Nanobody recognition of a Helicobacter pylori tetratricopeptide repeat protein

The target is a tetratricopeptide repeat protein from Helicobacter pylori, possibly a single domain of it.

Target sequence: AKGVQKDLKKALANFKRGCHLKDGASCVSLGYMYEAGMNVRQNEEEALNLYKKGCSLKEGSGCYNVAVMYYTGKGAPKDLDKATSYYKKGCALGFSGSCKILEVVGKKSDNLQDDAQNDTQDDTQ

Starting nanobody, numbered sequentially like the target: QVQLQESGGGLVQAGGSLRLSCAASGSIYHNSLMTWYRQAPGKQREWVATMIPGGLALYASSVEGRFTLSRDNAKNTVYLQMNSLKPEDTAVYYCNLDQFNREYWGQGTQVTVSS

Structure prediction before any mutation:
Amino acid sequence: AKGVQKDLKKALANFKRGCHLKDGASCVSLGYMYEAGMNVRQNEEEALNLYKKGCSLKEGSGCYNVAVMYYTGKGAPKDLDKATSYYKKGCALGFSGSCKILEVVGKKSDNLQDDAQNDTQDDTQ
Amino acid sequence: QVQLQESGGGLVQAGGSLRLSCAASGSIYHNSLMTWYRQAPGKQREWVATMIPGGLALYASSVEGRFTLSRDNAKNTVYLQMNSLKPEDTAVYYCNLDQFNREYWGQGTQVTVSS
Repeated sequence: AKGVQKDLKKALANFKRGCHLKDGASCVSLGYMYEAGMNVRQNEEEALNLYKKGCSLKEGSGCYNVAVMYYTGKGAPKDLDKATSYYKKGCALGFSGSCKILEVVGKKSDNLQDDAQNDTQDDTQ
Repeated sequence: QVQLQESGGGLVQAGGSLRLSCAASGSIYHNSLMTWYRQAPGKQREWVATMIPGGLALYASSVEGRFTLSRDNAKNTVYLQMNSLKPEDTAVYYCNLDQFNREYWGQGTQVTVSS
């Protein structure tokens, strides 16, 4: 237990430093520690902020995690439009989970639109 | 690194139920995606349901209300409970895990629904 706590303290310090030095993966890792409360007080809002920083630093897993948090309403009110936007960013950065979610969510939206609408707007944008 | 094995398929009368299992050979990470697809003969593979992080599930409209996803983390297994089965549900069902930017597929399990 004490060895695990010492390892977590080292990890926290290293991720804080890496994120300060603009390492996107370090920002995402630090975000995980805040989301899970690993050797810090659990804080979903701070986790979201750190994932956004990772995303802005081109870390696709950060974009994916931001999208998940908006989709589920963790760390911010649920917002499907923002979630979709961040899934698109993650997919563009090569994070396959983001691409898969876009495919699944897009198919559900298209089906509902097809069932509910008879106009021709949309797909040409 | 991760291997997936589907089970629970079989022959069932219309209106019946089956429960499919997808067992992973390793740990399923909390931010992973678990998806069920199905493919009927001569048709393209079709999305059925996805369990996203946080335990939230999305379903294709054709199965919503009849199919339910659940997860047993201790067994690294995801389940698809299929109720009120119809002949059009007949297909090979595949599970898919997207984890650490890698995709893993099972070999599939046959579900046949007779009238």

All structures and binding effects described here are computational predictions, not measurements.

Step 1. The swap Y29F removes the hydroxyl from a CDR1 tyrosine that rests against the target's Tyr32. The variant ranks about level with the starting design, which remains the parent, the design on which the next swaps are made. The hydroxyl seems to matter little, though the variant has no reliable pose to show where the phenylalanine lies.

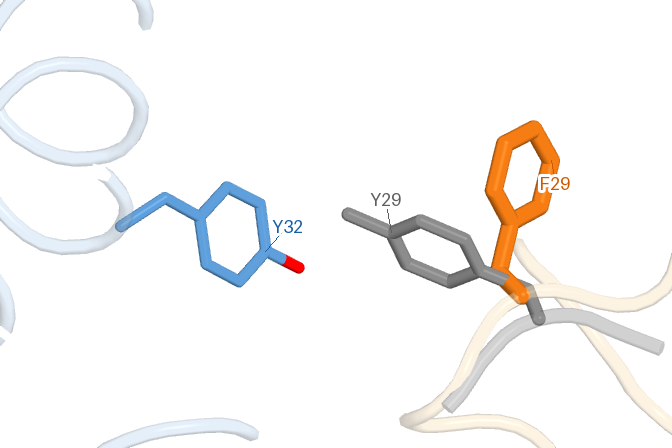
Y29F overlaid on the parent's pose near target Tyr32, with the old side chain gray, the new one orange and target residues blue. Here and below, any dashes link polar atoms that lie close in one sampled model; a bond that most other predictions lack is treated as absent in the text.

Step 2. In N31Y/L33K/D98N, the binder's Asn31 starts out hydrogen-bonded to target Tyr64 and Asn65, its Leu33 lies against target Gly97 and Ile101, and its Asp98 bonds to target Ser96. The combination is predicted to weaken binding and is dropped. Its pose is uncertain, but a lysine on a nonpolar patch, a bulky ring at a polar site and the loss of an acid are all plausible costs.

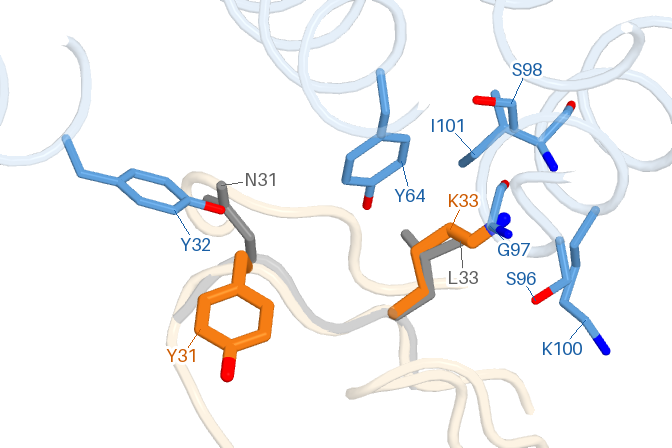
N31Y and L33K overlaid on the parent's pose near target Tyr32, Tyr64, Gly97, Lys100 and Ile101.

Step 3. E103V replaces a CDR3 glutamate that lies along the target's Lys100 and forms a salt bridge with it. The swap is predicted to destabilize the complex, so the glutamate stays. No dependable pose emerges, but valine is short and uncharged, and the missing ion pair is the likely cause.

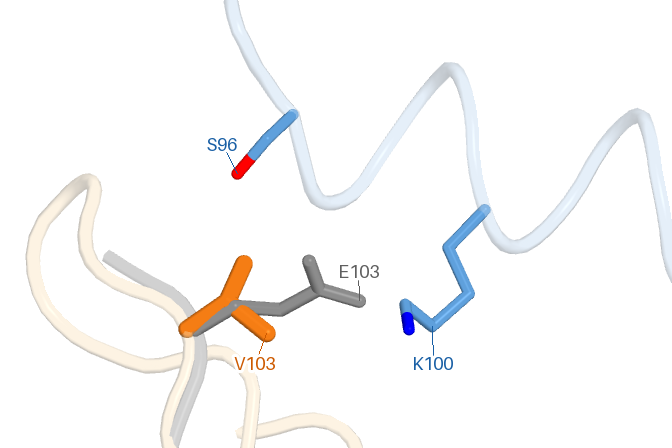
E103V overlaid on the parent's pose beside target Ser96 and Lys100.

Step 4. L56T/F100N changes a CDR2 leucine packed against target Tyr71 and a CDR3 phenylalanine with no lasting target contact. The variant is predicted to bind more tightly and becomes the parent. The new Thr56 only grazes target Tyr71 and Thr72, and the new Asn100 makes no persistent contact. Elsewhere, binder Ser61 gains a hydrogen bond to target Asn111, while binder Tyr29 leaves target Tyr32. These contacts do not clearly explain the gain, though polar side chains may suit two positions that are probably exposed.

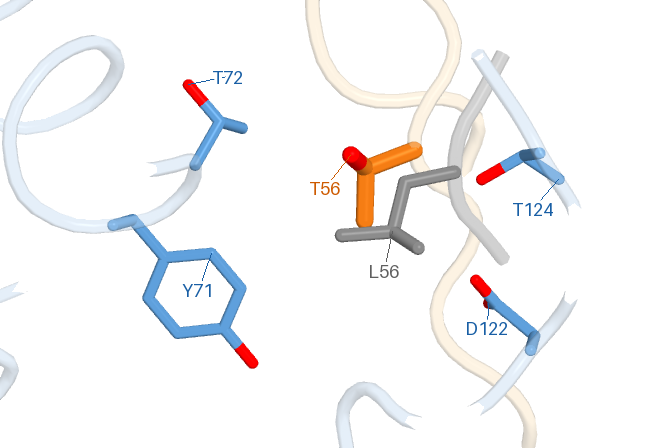
L56T with target Tyr71, Thr72, Asp122 and Thr124.

Step 5. N31L/L58I alters the binder's Asn31, which bonds to target Asn65 and, through a backbone hydrogen bond, to Tyr64, and its Leu58, which brushes target Tyr71, Val104 and Val105. The pair ranks lower and is discarded. Leu31 merely skims target Tyr32, Tyr64 and Asn65, and Ile58 remains marginal. The bonds from binder Tyr37 to target Lys100 and from binder Ser61 to target Asn111 also disappear. Leucine is about the size of asparagine but lacks its amide, so lost hydrogen bonding probably contributes.

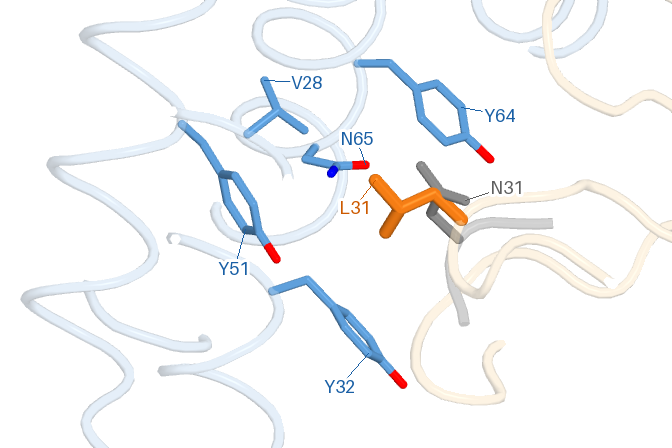
N31L among target Val28, Tyr32, Tyr51, Tyr64 and Asn65.

Step 6. P53R/G55Y/D98S involves the binder's Pro53, seated on target Tyr64 and Val68, its Gly55, which has no regular partner, and its Asp98, which bonds to target Ser96 and lies against Lys100. Binding is predicted to weaken, and the parent is retained. The variant cannot be placed with confidence. Large side chains may crowd the CDR2 turn, and serine removes a negative charge near the target lysine.

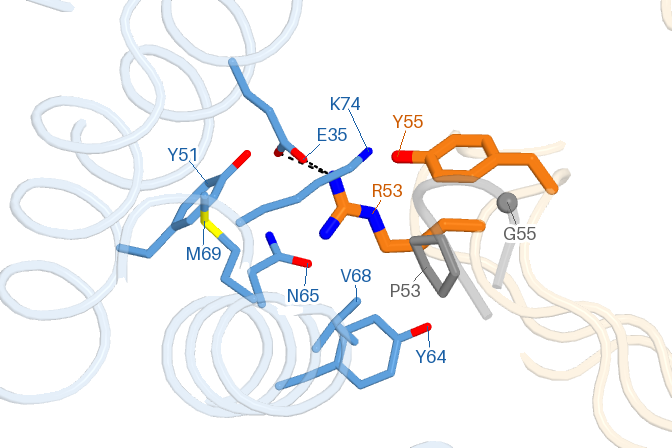
P53R and G55Y near target Tyr64, Asn65, Val68, Met69 and Lys74.

Step 7. T56H/N96D replaces the binder's Thr56, in light contact with target Tyr71 and Thr72, and its Asn96, hydrogen-bonded to target Lys100. This variant ranks below the parent and is set aside. An aspartate might be expected to suit the lysine, but with two swaps and no trustworthy pose, the cause remains open.

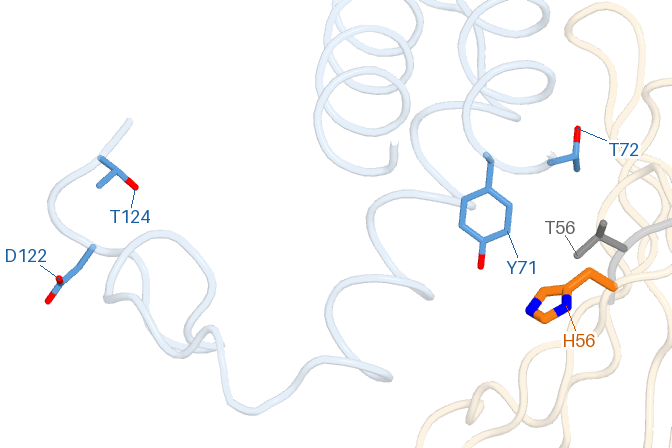
T56H with target Tyr71, Thr72, Asp122 and Thr124.

Step 8. T50I/I52T exchanges two CDR2 side chains: Thr50, which just reaches target Ile101 and Val104, and Ile52, which packs against target Tyr71 and Ile101. The exchange is predicted to destabilize the complex and is not kept. The pose is unresolved, but a smaller, polar residue at 52 may give up hydrophobic packing that an isoleucine at 50 cannot restore.

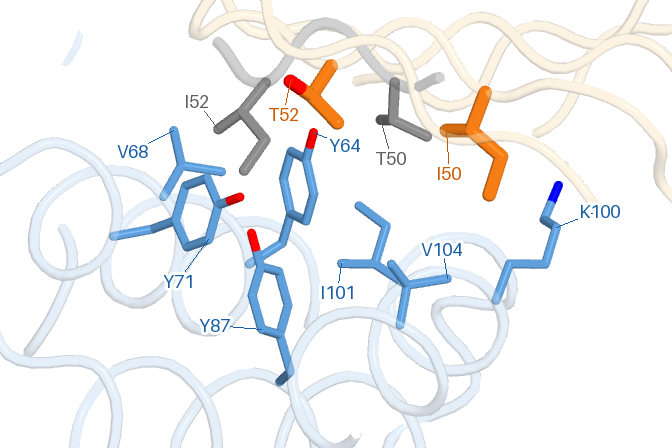
T50I and I52T near target Val68, Tyr71, Tyr87, Ile101 and Val104.

Step 9. In L33I/T56P/D98E, the binder's Leu33 initially covers target Gly97, Lys100 and Ile101, its Thr56 grazes target Tyr71 and Thr72, and its Asp98 contacts target Ser96 and Lys100. The variant is predicted to bind much more weakly, and the parent stands. No reliable pose shows why. Two swaps are conservative, while proline restricts the CDR2 backbone, but their effects cannot be separated.

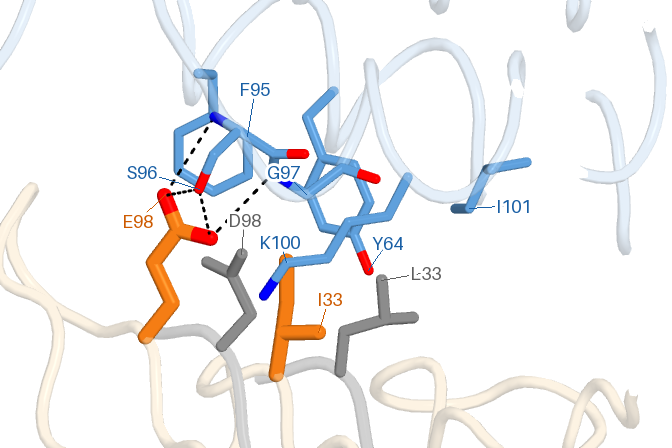
L33I and D98E near target Tyr64, Ser96, Gly97, Lys100 and Ile101.

Step 10. S32P changes a CDR1 serine that makes only glancing contact with target Tyr64. The swap is predicted to strengthen binding and is carried forward. Proline touches that tyrosine just as lightly, but nearby binder His30 gains a hydrogen bond to target Glu35. Proline may hold the loop in a shape that presents its neighbors well. The bonds made by binder Tyr37 and Ser61 are lost here too, which suggests that neither is essential.

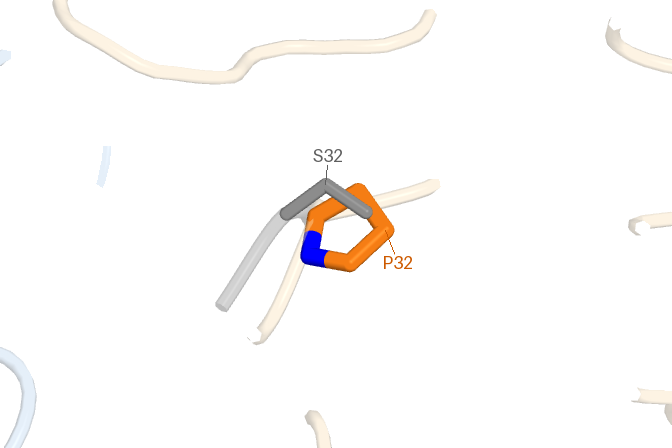
S32P, with no target residue close enough to be drawn.

Step 11. L33I/M34L/D98E changes the binder's Leu33, lying on target Gly97, Lys100 and Ile101, its Met34, which has no stable target contact, and its Asp98, now bonded to target Ser96 and ion-paired with Lys100. The set is predicted to stabilize the complex and becomes the parent. Ile33 keeps the leucine's contacts and adds target Tyr64, while Leu34 stays out of the interface. Glu98 keeps the aspartate's bonds, packs against target Ser96 and reaches the backbone of Gly97. Different branching and longer reach probably improve the fit, though no swap is isolated. L33I and D98E also appeared in step 9, so that loss may reflect T56P or the absence of S32P and M34L.

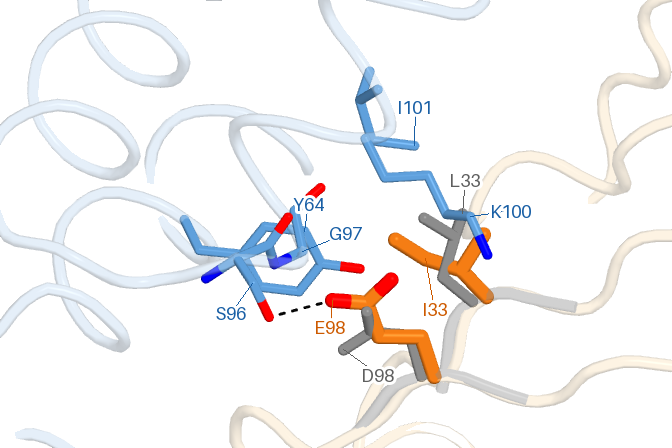
L33I and D98E with target Tyr64, Ser96, Gly97, Lys100 and Ile101.

Step 12. T56L/E98D/N101G restores two starting residues and removes a CDR3 side chain. In the parent, Thr56 brushes target Tyr71, and Glu98 bonds to target Ser96, Gly97 and Lys100. The binder's Asn101 rests on target Phe95 and bonds to the Gly94 backbone and to Ser96. The variant ranks lower and is dropped. Leu56 regains its packing on target Tyr71, but Asp98 keeps only the bond to target Ser96, and Gly101 scarcely touches the target. The thinner polar network around CDR3 probably outweighs the recovered packing.

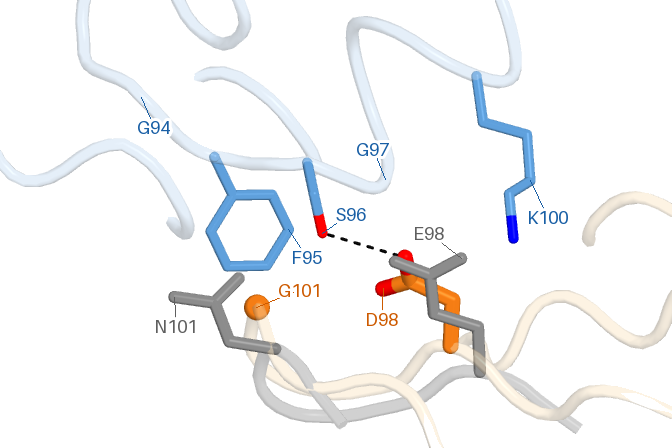
E98D and N101G with target Gly94, Phe95, Ser96, Gly97 and Lys100.

Step 13. P53R, this time alone, replaces the CDR2 proline that sits against target Val68. It is predicted to destabilize the complex severely, and the proline stays. Although the variant has no settled pose, a long, charged side chain is probably a poor match for this nonpolar spot, and the turn also loses proline's backbone constraint.

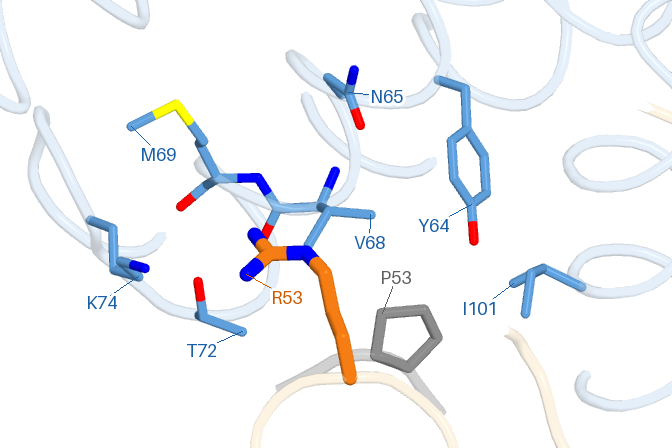
P53R overlaid on the parent's pose near target Tyr64, Val68, Met69, Thr72 and Lys74.

Step 14. P53I/N96V puts branched hydrocarbons in place of the same proline on target Val68 and of the binder's Asn96, which bonds to target Lys100. The pair ranks far lower and is discarded. Its geometry is uncertain. Valine cannot accept a hydrogen bond through its side chain, and position 53 may need proline's shape as well as nonpolar character, but either swap could dominate.

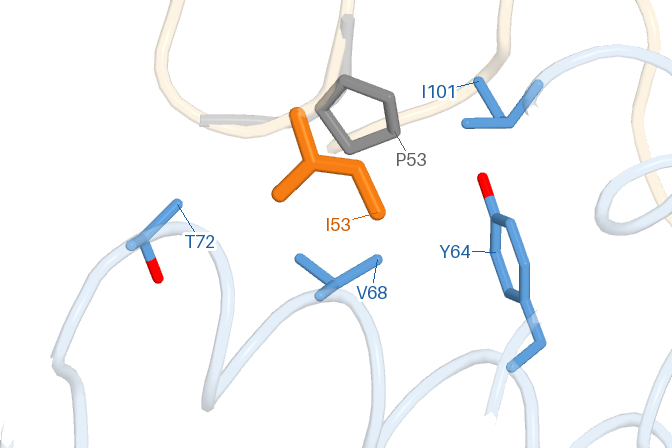
P53I overlaid on the parent's pose near target Tyr64, Val68, Thr72 and Ile101.

Step 15. N31G/G54Q/N100S alters the binder's Asn31, which bonds to target Tyr64 and Asn65 and packs on Tyr64 and Val68. It also changes binder Gly54 and Asn100, which skim target Thr72 and Phe95, respectively. Predicted binding weakens sharply, so the parent is unchanged. No convincing pose is found. Glycine at 31 removes both the amide and its packing, and glutamine at 54 may strain a turn suited to glycine.

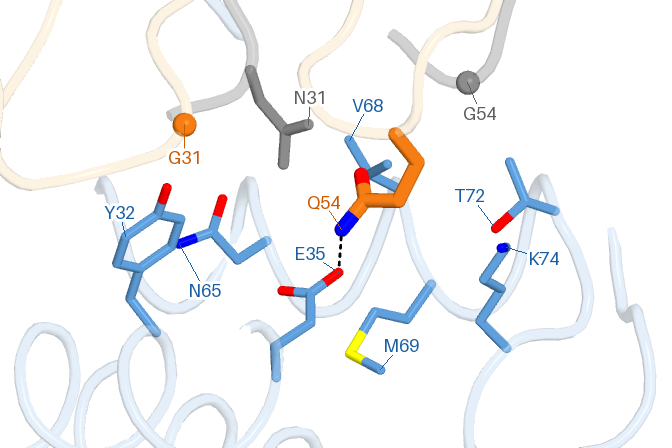
N31G and G54Q near target Tyr32, Glu35, Asn65, Val68 and Thr72.

Step 16. I52F/G54S enlarges the binder's Ile52, lodged against target Tyr71 and Ile101, and its Gly54, at the edge of target Thr72. The variant is predicted to bind far more weakly and is not kept. In the absence of a reliable pose, crowding is only a possibility: the ring may not fit the isoleucine's space, and the turn may tolerate no side chain at 54.

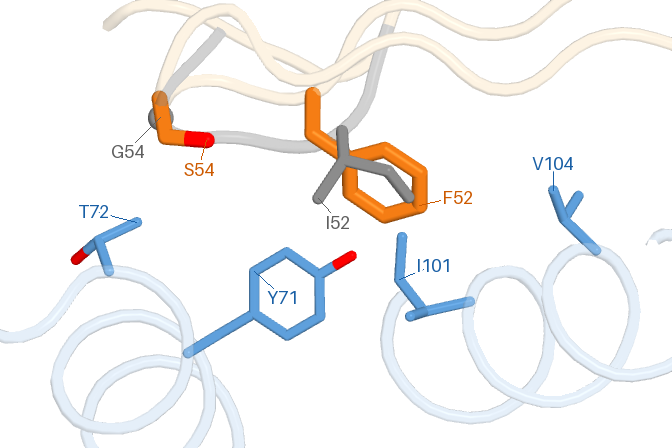
I52F and G54S overlaid on the parent's pose near target Tyr71, Thr72, Ile101 and Val104.

Step 17. T56P/Y59R/N96D changes the binder's Thr56, lightly touching target Tyr71, its Tyr59, which makes a backbone hydrogen bond with target Lys108, and its Asn96, bonded to target Lys100. The combination ranks lower and is set aside. Pro56 packs on the tyrosine, Arg59 preserves the backbone bond, and Asp96 forms a salt bridge with target Lys100, so the contacts do not account for the loss. Arginine may be unwelcome near target Lys108, or another acid may be redundant around Lys100.

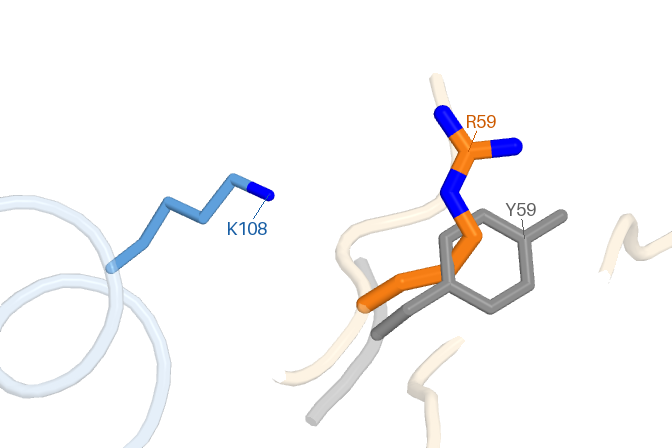
Y59R beside target Lys108.

Step 18. L58V/R102V shortens a CDR2 leucine that now packs against target Val104, Val105 and Lys108, and replaces a CDR3 arginine with no consistent target contact. The pair is predicted to strengthen binding and becomes the parent. Val58 retains only the packing on target Lys108, and Val102 has no steady partner, so new contacts are not the explanation. Removing a positive charge may help against this lysine-rich surface, although neither swap is tested alone.

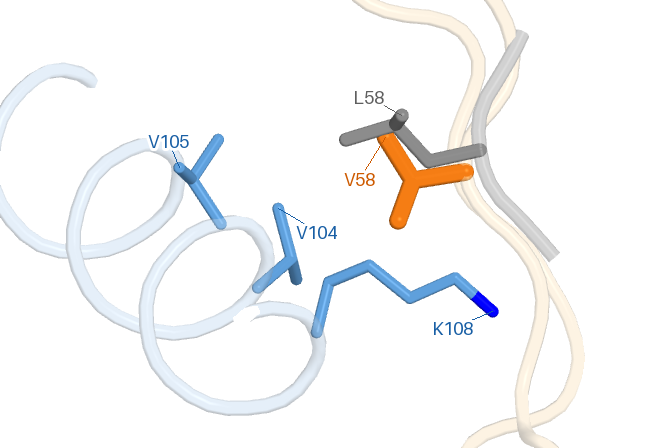
L58V with target Val104, Val105 and Lys108.

Step 19. N31D/I52K introduces charges at the binder's Asn31, which contacts target Tyr64, Asn65 and Val68, and its Ile52, which lies against target Tyr71 and Ile101. The variant ranks much lower, and the parent is kept. Its pose is undetermined, but lysine would probably be costly to bury on a hydrophobic patch, and aspartate lacks asparagine's side-chain hydrogen-bond donor.

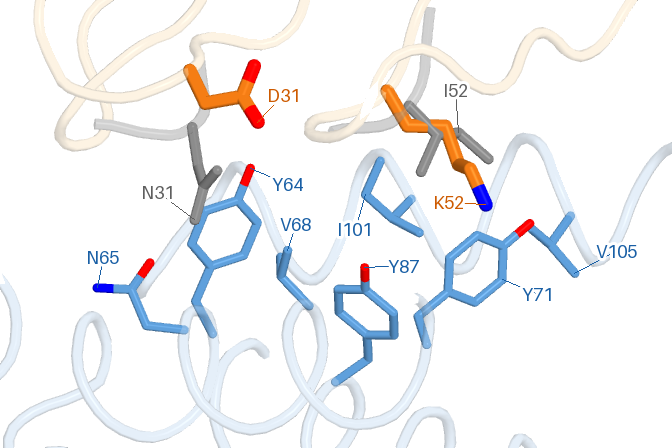
N31D and I52K overlaid on the parent's pose near target Tyr64, Asn65, Val68, Tyr71 and Ile101.

The best design overall is the one from step 18, carrying S32P/L33I/M34L/L56T/L58V/D98E/F100N/R102V. It ranks far above the start, and its interface is modelled with confidence.

Final sequence: QVQLQESGGGLVQAGGSLRLSCAASGSIYHNPILTWYRQAPGKQREWVATMIPGGTAVYASSVEGRFTLSRDNAKNTVYLQMNSLKPEDTAVYYCNLEQNNVEYWGQGTQVTVSS

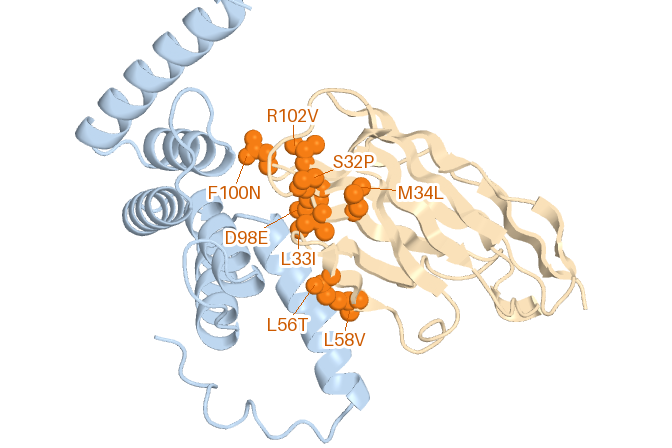
The final complex, with the target pale blue, the binder pale orange and side chains that differ from the start shown as orange spheres.

The predictions favor a binder that covers the target's helical face with compact nonpolar side chains. Binder Ile33, Ile52 and Pro53 meet the patch formed by target Tyr64, Val68, Tyr71 and Ile101, while binder Trp47 and Thr50 cover target Val104. Proline at binder position 32 appears to support CDR1, where Asn31 bonds to target Tyr64 and Asn65, and His30 to target Glu35.

Around this core, the predictions favor acids and amides. Binder Glu98, Glu103 and Asn96 converge on target Lys100, and Glu98 and Asn101 bond to the target's Gly94 to Gly97 segment. Target Lys108 is met by binder Glu64, Val58 and the backbone bond with Tyr59. Small residues such as threonine at 56 and valine at 58 suffice at the edge.

The clearest things to avoid, on these predictions, are arginine at binder position 53 and loss of the glutamate at 103 to valine, each tested alone. Combined swaps also argue, less directly, against replacing the binder's Asn31, Ile52, Gly54 or Asn96, stripping its Asn101 side chain, or placing lysine on the target's nonpolar patch.